User: How can an antibody grip a surface where acidic side chains and exposed backbone sit beside a lysine and nonpolar patches? The target is an SCP-2 family sterol carrier protein from an Actinomycetes bacterium.

Target: MDIRAFFESLPAKADPADIAGIDNTYCFVIENTGTWNVTIRDSSVTVGEGEAAADTTFRLSAETFEKLADGKQNPMMAYMTGKLKVEGDLGAATKLQHLF

Starting Fv: VH: DVQLQESGPSLVKPSQTLSLTCSVTGDVISINKWSWIRKFPGNRLEYMGYVDKFGETFYNPSLKSRISITRDTSKNQYYLDLNSVTTEDTATYYCANDIQGYWGQGTLVTVSA VL: DIVLTQSPATLSVTPGNSVSLSCRASQSVKKALHWYQQKSHESPRLLIKAASTRESGIPSRFSGSGSGTDFTLSINSVETEDFGMYFCQQAIEKPRTFGGGTKLEIK

Modelled complex:
Amino acid sequence: MDIRAFFESLPAKADPADIAGIDNTYCFVIENTGTWNVTIRDSSVTVGEGEAAADTTFRLSAETFEKLADGKQNPMMAYMTGKLKVEGDLGAATKLQHLF
Amino acid sequence: DVQLQESGPSLVKPSQTLSLTCSVTGDVISINKWSWIRKFPGNRLEYMGYVDKFGETFYNPSLKSRISITRDTSKNQYYLDLNSVTTEDTATYYCANDIQGYWGQGTLVTVSA
Amino acid sequence: DIVLTQSPATLSVTPGNSVSLSCRASQSVKKALHWYQQKSHESPRLLIKAASTRESGIPSRFSGSGSGTDFTLSINSVETEDFGMYFCQQAIEKPRTFGGGTKLEIK
Repeated sequence: MDIRAFFESLPAKADPADIAGIDNTYCFVIENTGTWNVTIRDSSVTVGEGEAAADTTFRLSAETFEKLADGKQNPMMAYMTGKLKVEGDLGAATKLQHLF
Repeated sequence: DVQLQESGPSLVKPSQTLSLTCSVTGDVISINKWSWIRKFPGNRLEYMGYVDKFGETFYNPSLKSRISITRDTSKNQYYLDLNSVTTEDTATYYCANDIQGYWGQGTLVTVSA
Repeated sequence: DIVLTQSPATLSVTPGNSVSLSCRASQSVKKALHWYQQKSHESPRLLIKAASTRESGIPSRFSGSGSGTDFTLSINSVETEDFGMYFCQQAIEKPRTFGGGTKLEIK
């Protein structure tokens, strides 16, 4: 999959009703691929490239990311098996499906 | 280009089930949220419901248990069934991804004896 | 459900003049308010997303503003292809709801 295109499409694909209660900043460090920062605030999503300070940082392989994005990997199982590393606010893992 | 097209009967008798198909090209329905929206005479729009990328549905409470939205990902189609129709269900029916602003052309369904 | 009240119901304008259309929500929708145009015999066309973001291919004479409960769609220098119906839609709560529309017609 085109991971850059995935992040660039997030603002357009996000349903405001699914994210209305979220006020978090996220950083996605995808191994050997790139780093994206995502802000969810005021029922909207904004995306930038590069590492930034965030409430929650996810670290994962491109393969794990693609499985999460395709709905083929449960985020909690990925966290429990070490495929998804979560730094900062751990409650953010329960909100991950709104991003995917 | 994403295109949506509604198909189904244009005339349905009261008490019957209205059944419509939305055919989607240019996108894969299993990765998005797909909705049915109708416009009544007089230009009032009503959001009927959707099926999401997990196959889960949301239905407008105003339709109670009369509505069913399903999909067939192998055909890239999703469907509307509206049971026990009355003349008040006469409307133009749209399939849509209204999150991204994609709408079908609409199909007028008249409910009359 | 969140009720959206659009005013005026009909707006008559001479091409070349500018207009503003109002949409008021019964409770805050933050910025999750969209504007659609629907011309006769056509599907709705998304113009403005999230109160003020113009969709690709939409002429710059269209602009949106507002947040919370009061929203405005502005059309600078109306052109003949702009006549038709305009709807607002809130996307903050399920079900999404629409305003009753404003008919923009030639004076």

Advisor: It must balance charge, hydrogen bonding and shape. Every structure and outcome here is computed rather than measured. Numbering is sequential along each chain; binder residues carry VH or VL, and unprefixed residues are the target's.

Initially, VH K33, VL K94 and VL R96 form salt bridges with the acidic pair D15 and D18, while VL A32 and VL A91 rest against P16. Each trial is compared with the parent, the best design so far.

User: Is VH I29→H better, worse or the same for binding?

Advisor: Better, in the prediction, so it is kept. This CDR-H1 isoleucine has no steady contact, whereas histidine grazes D70. VH K53 moves its hydrogen bond from the backbone of F100 to that of A69, nearing K13, and VH F54 meets G71. A polar residue may suit this acidic edge.

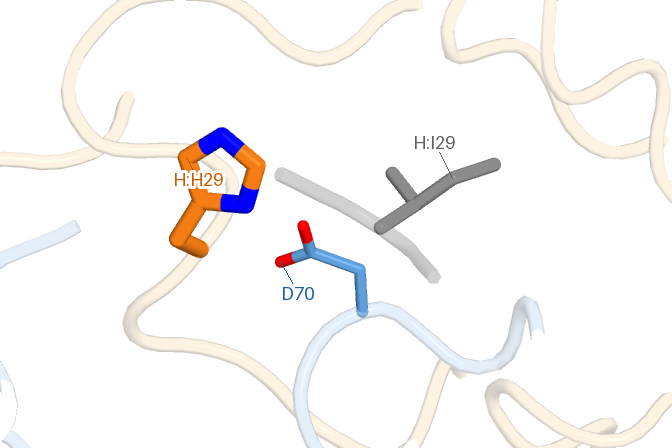
VH I29→H near D70, with the old side chain gray, the new one orange and target residues blue. The close-ups each come from a single predicted structure, whose polar contacts are dashed; the discussion ignores those that don't recur across predictions.

User: Is it true that VL A91→L leaves binding unaffected?

Advisor: No, predicted binding rises, and leucine joins the parent. Either residue at this CDR-L3 position touches P16 and makes a backbone-to-backbone hydrogen bond with A17. The benefit may be indirect, since hydrogen bonds appear from VH H29 to K13 and from VL K30 to A20.

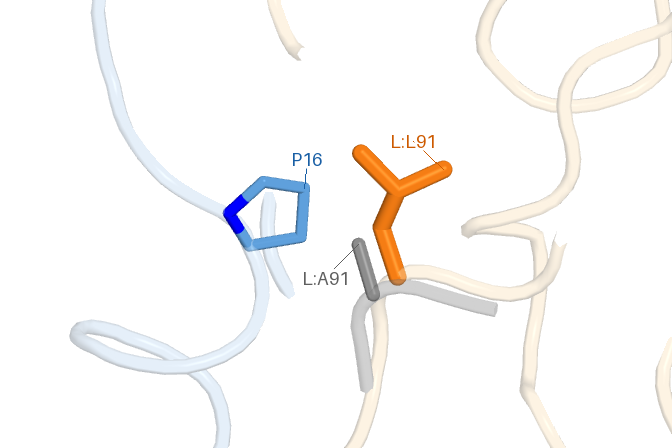
VL A91→L beside P16.

User: Does binding survive VL L91→F intact?

Advisor: No, it weakens greatly in the model. Phenylalanine still touches P16, but the A17 bond disappears, as do those bonds to K13 and A20. The rigid ring probably displaces the loop, and leucine stays.

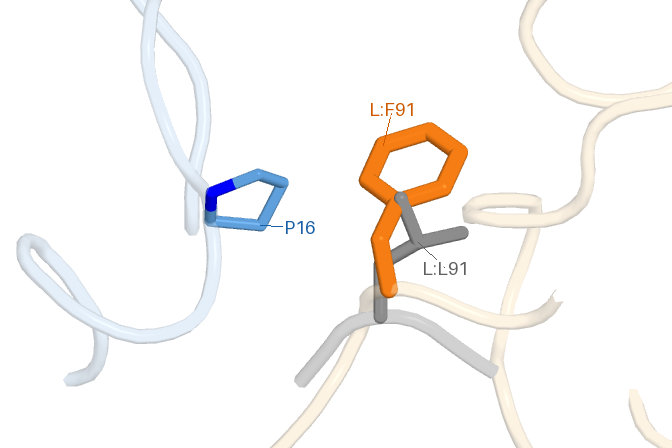
VL L91→F beside P16.

User: How does VL K49→R compare with the parent?

Advisor: Predicted binding is about the same, so lysine stays. At this framework position, arginine keeps the charge and rests against A12, which lysine only brushes. VH F54 loses contact with G71 and F100, possibly cancelling any gain.

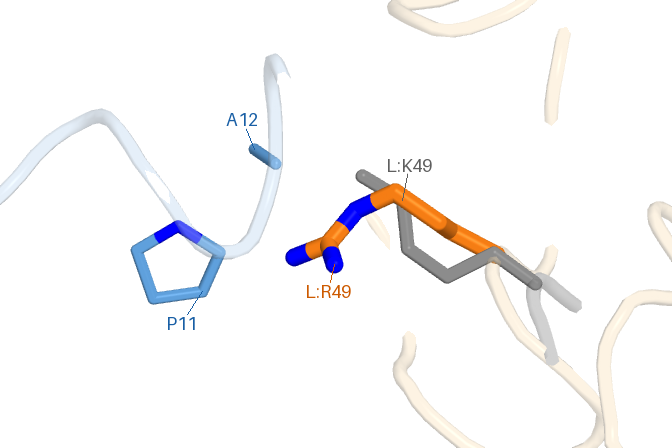
VL K49→R near P11 and A12.

User: Would VL R96→Y leave binding unaffected?

Advisor: No, expected binding drops sharply, and the mutation is discarded. This CDR-L3 arginine forms a salt bridge with D15. A bulky neutral ring may fit poorly beside that carboxylate, but the variant has no reliable docked arrangement to inspect.

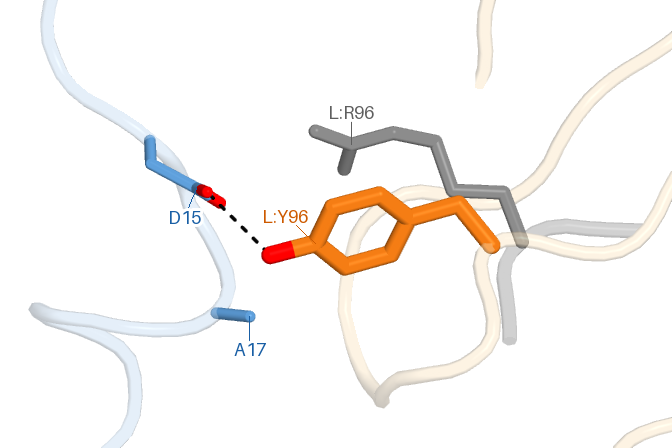
VL R96→Y near D15 and A17.

User: Does binding survive VL R96→K?

Advisor: Yes, it is predicted to remain intact. Lysine preserves the D15 salt bridge, suggesting that either cation serves. With nothing gained, the parent keeps arginine.

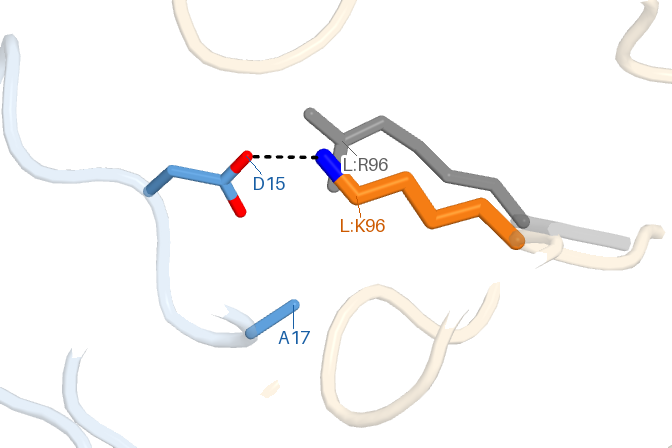
VL R96→K near D15 and A17.

User: Is VH H29→Q better, worse or the same?

Advisor: About the same, as modelled, so histidine remains. The backbone hydrogen bond to K13 gives way to glancing contact with K13 and D70. Polarity may matter more here than that particular bond.

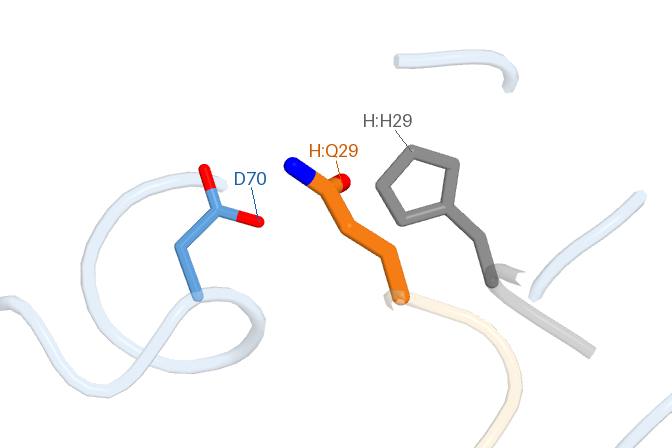
VH H29→Q near D70.

User: Is binding unaffected by VL K49→I?

Advisor: No, computed binding drops, so lysine stays. Isoleucine loses the light touch on A12, while the hydrogen bonds to K13 and A20 and the VH F54 contact with F100 vanish. Since arginine is tolerated, a long cationic side chain may help position the Fv.

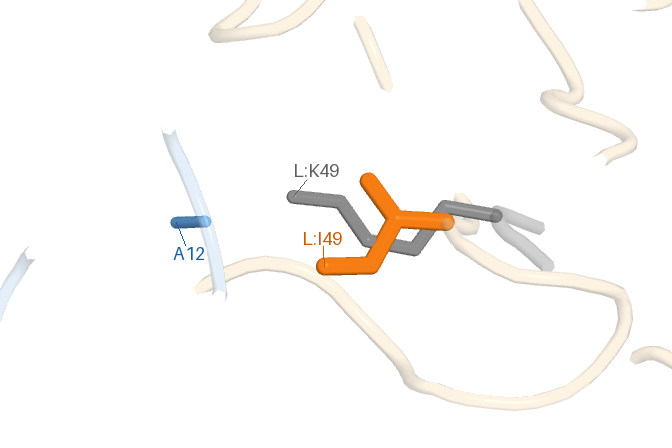
VL K49→I near A12.

User: Does binding hold up under VH F54→Y?

Advisor: Yes, it is essentially unchanged in the prediction, and the parent stands. This CDR-H2 ring keeps its G71 contact but leaves F100, so the added hydroxyl seems tolerated without benefit.

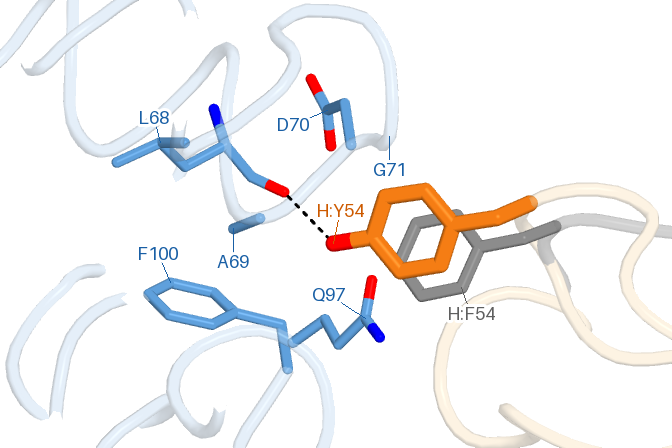
VH F54→Y near G71, Q97 and F100.

User: How does VH Y50→K + VH F54→W + VL L91→Y compare?

Advisor: Predicted binding is worse, and none is kept. In CDR-H2, VH Y50 only skims D18, whereas lysine bridges to both D15 and D18, but VH K33 loses D15. Tryptophan keeps G71 and trades F100 for P75 and Q97. VL Y91 loses the A17 bond, echoing phenylalanine there, though this trial cannot assign blame.

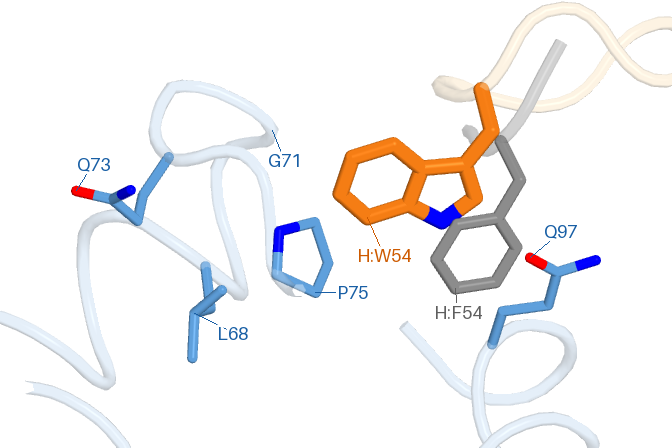
VH F54→W near G71, P75 and Q97.

User: Is it true that VH Q100→P + VL I92→Y + VL R96→L leaves binding unaffected?

Advisor: No, modelled binding falls steeply, and the set is dropped. In the parent, VH Q100 of CDR-H3 lies against A12 and K13, VL I92 of CDR-L3 touches A20, and VL R96 pairs with D15. The variant cannot be placed with confidence, so contacts cannot identify the cause.

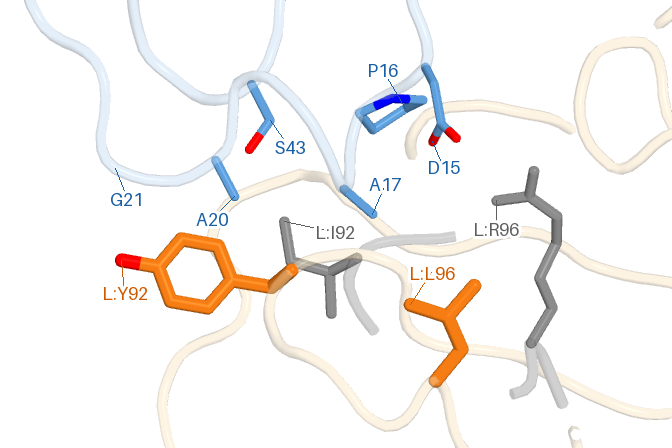
VL I92→Y + VL R96→L near D15, A17 and A20.

User: Does binding survive VH K53→T intact?

Advisor: Yes, and it improves in the prediction, giving a new parent. This CDR-H2 position switches its hydrogen bond from the backbone of A69 to that of F100. VH H29 now touches M1 and bonds to D70, while VH N32 settles against F100. A short, neutral side chain may let these loops sit closer.

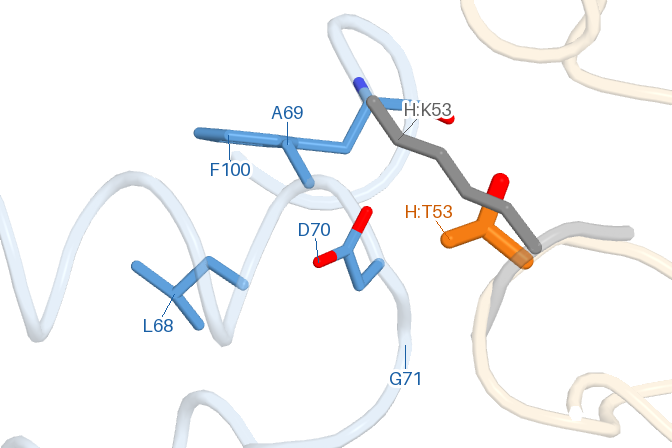
VH K53→T near A69 and F100.

User: Is VH N32→G + VL E93→R + VL R96→N better, worse or the same?

Advisor: Better, as computed, and all three are carried forward. In CDR-H1, glycine gives up asparagine's hydrogen bond and packing with F100. In CDR-L3, VL R93 only grazes A17, as glutamate does. VL N96 has no steady contact, but VL K94 switches from D18 to D15, so a cation at VL 96 is dispensable in this setting. The charge reversal at VL 93 may suit the acidic loop, but the contacts do not clearly explain the gain, and no mutation is isolated.

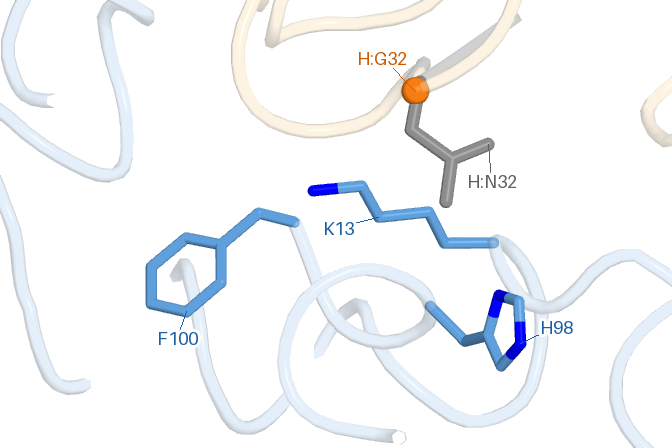
VH N32→G near K13, H98 and F100.

User: Would VH S30→T + VH T53→K + VL A32→V leave binding unaffected?

Advisor: No, predicted binding drops heavily, so the parent stands. VH 30 in CDR-H1 remains marginal, and VL 32 in CDR-L1 still touches P16. The restored lysine bonds to A69 instead of F100 and approaches K13, while VH H29 loses M1, A69 and D70. Repulsion between the lysines fits the earlier threonine result, though the other mutations may contribute.

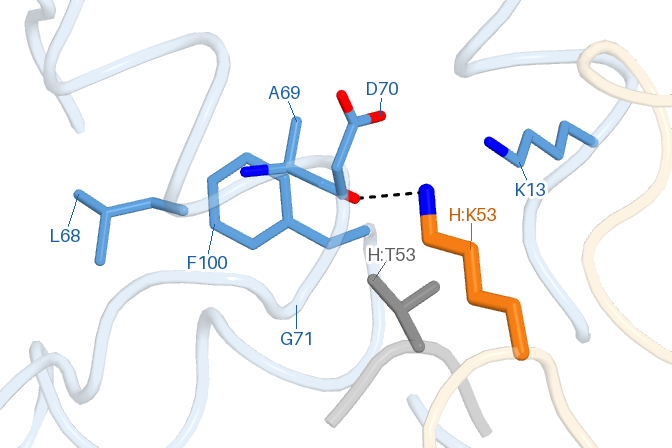
VH T53→K near K13, A69 and F100.

User: Does binding survive VH I31→F?

Advisor: No, it weakens greatly in the model, and isoleucine stays. This CDR-H1 residue goes from brushing K13 to pressing against F6, K13 and F100, but VH H29 loses its hold on M1, K13 and A69. The ring seems to gain contacts at its neighbor's expense.

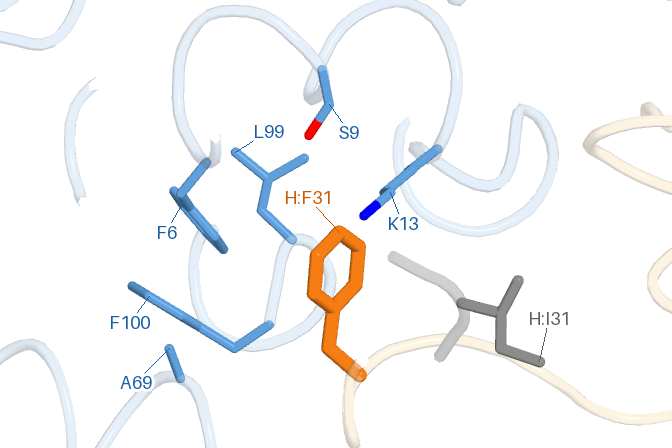
VH I31→F near F6, K13 and F100.

User: Is VH S30→W better, worse or the same?

Advisor: Far worse, by prediction, so it is discarded. Serine lightly touches S9 and K13. Tryptophan may be too large beside that helix, but no trustworthy pose emerges to confirm this.

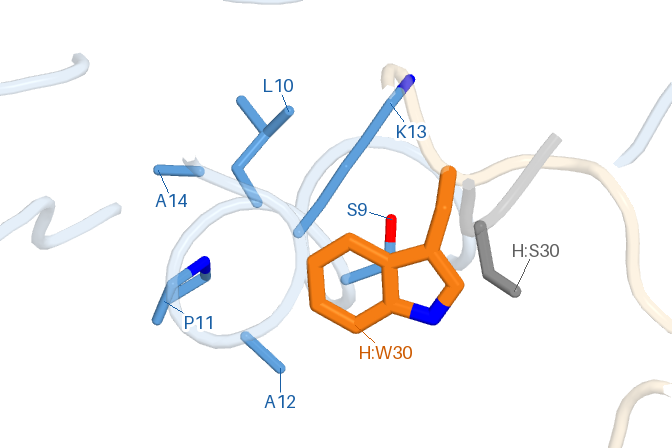
VH S30→W, overlaid on the parent's pose, near S9 and K13.

User: Which design comes out best, and what does this target want?

Advisor: The best carries VH I29→H + VH N32→G + VH K53→T + VL A91→L + VL E93→R + VL R96→N. It is predicted to bind far better than the start, with a confidently modelled interface.

Final Fv: VH: DVQLQESGPSLVKPSQTLSLTCSVTGDVHSIGKWSWIRKFPGNRLEYMGYVDTFGETFYNPSLKSRISITRDTSKNQYYLDLNSVTTEDTATYYCANDIQGYWGQGTLVTVSA VL: DIVLTQSPATLSVTPGNSVSLSCRASQSVKKALHWYQQKSHESPRLLIKAASTRESGIPSRFSGSGSGTDFTLSINSVETEDFGMYFCQQLIRKPNTFGGGTKLEIK

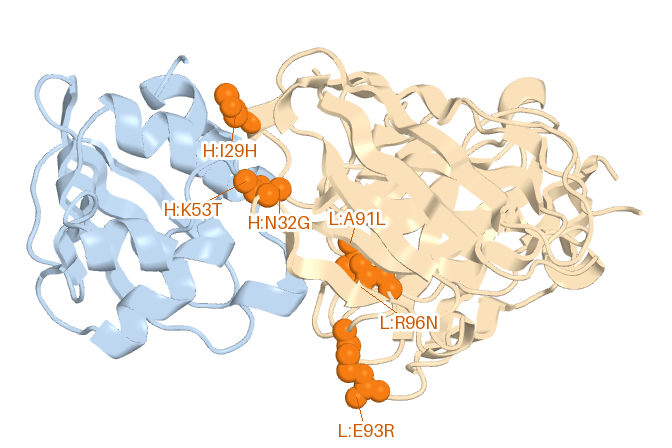
The final complex, with the target pale blue, the binder pale orange and side chains that differ from the start as orange spheres.

The predictions favor cations at the acidic loop, with VH K33 pairing with D15 and D18, and VL K94 with D15. Nearby, VH I99 lies against D15, VH Q100 against A12 and K13, and VL A32 against P16, while leucine at VL 91 preserves the backbone bond to A17. VL 49 does best long and positive.

Across the site, they favor a polar VH 29 near D70, a short hydrogen-bonding VH 53 at the F100 backbone, and an aromatic VH 54 among L68, G71, P75, Q97 and F100. They disfavor lysine at VH 53 and aromatic bulk at VH 30, VH 31, VL 91 and VL 96, even where a larger side chain gains contacts of its own.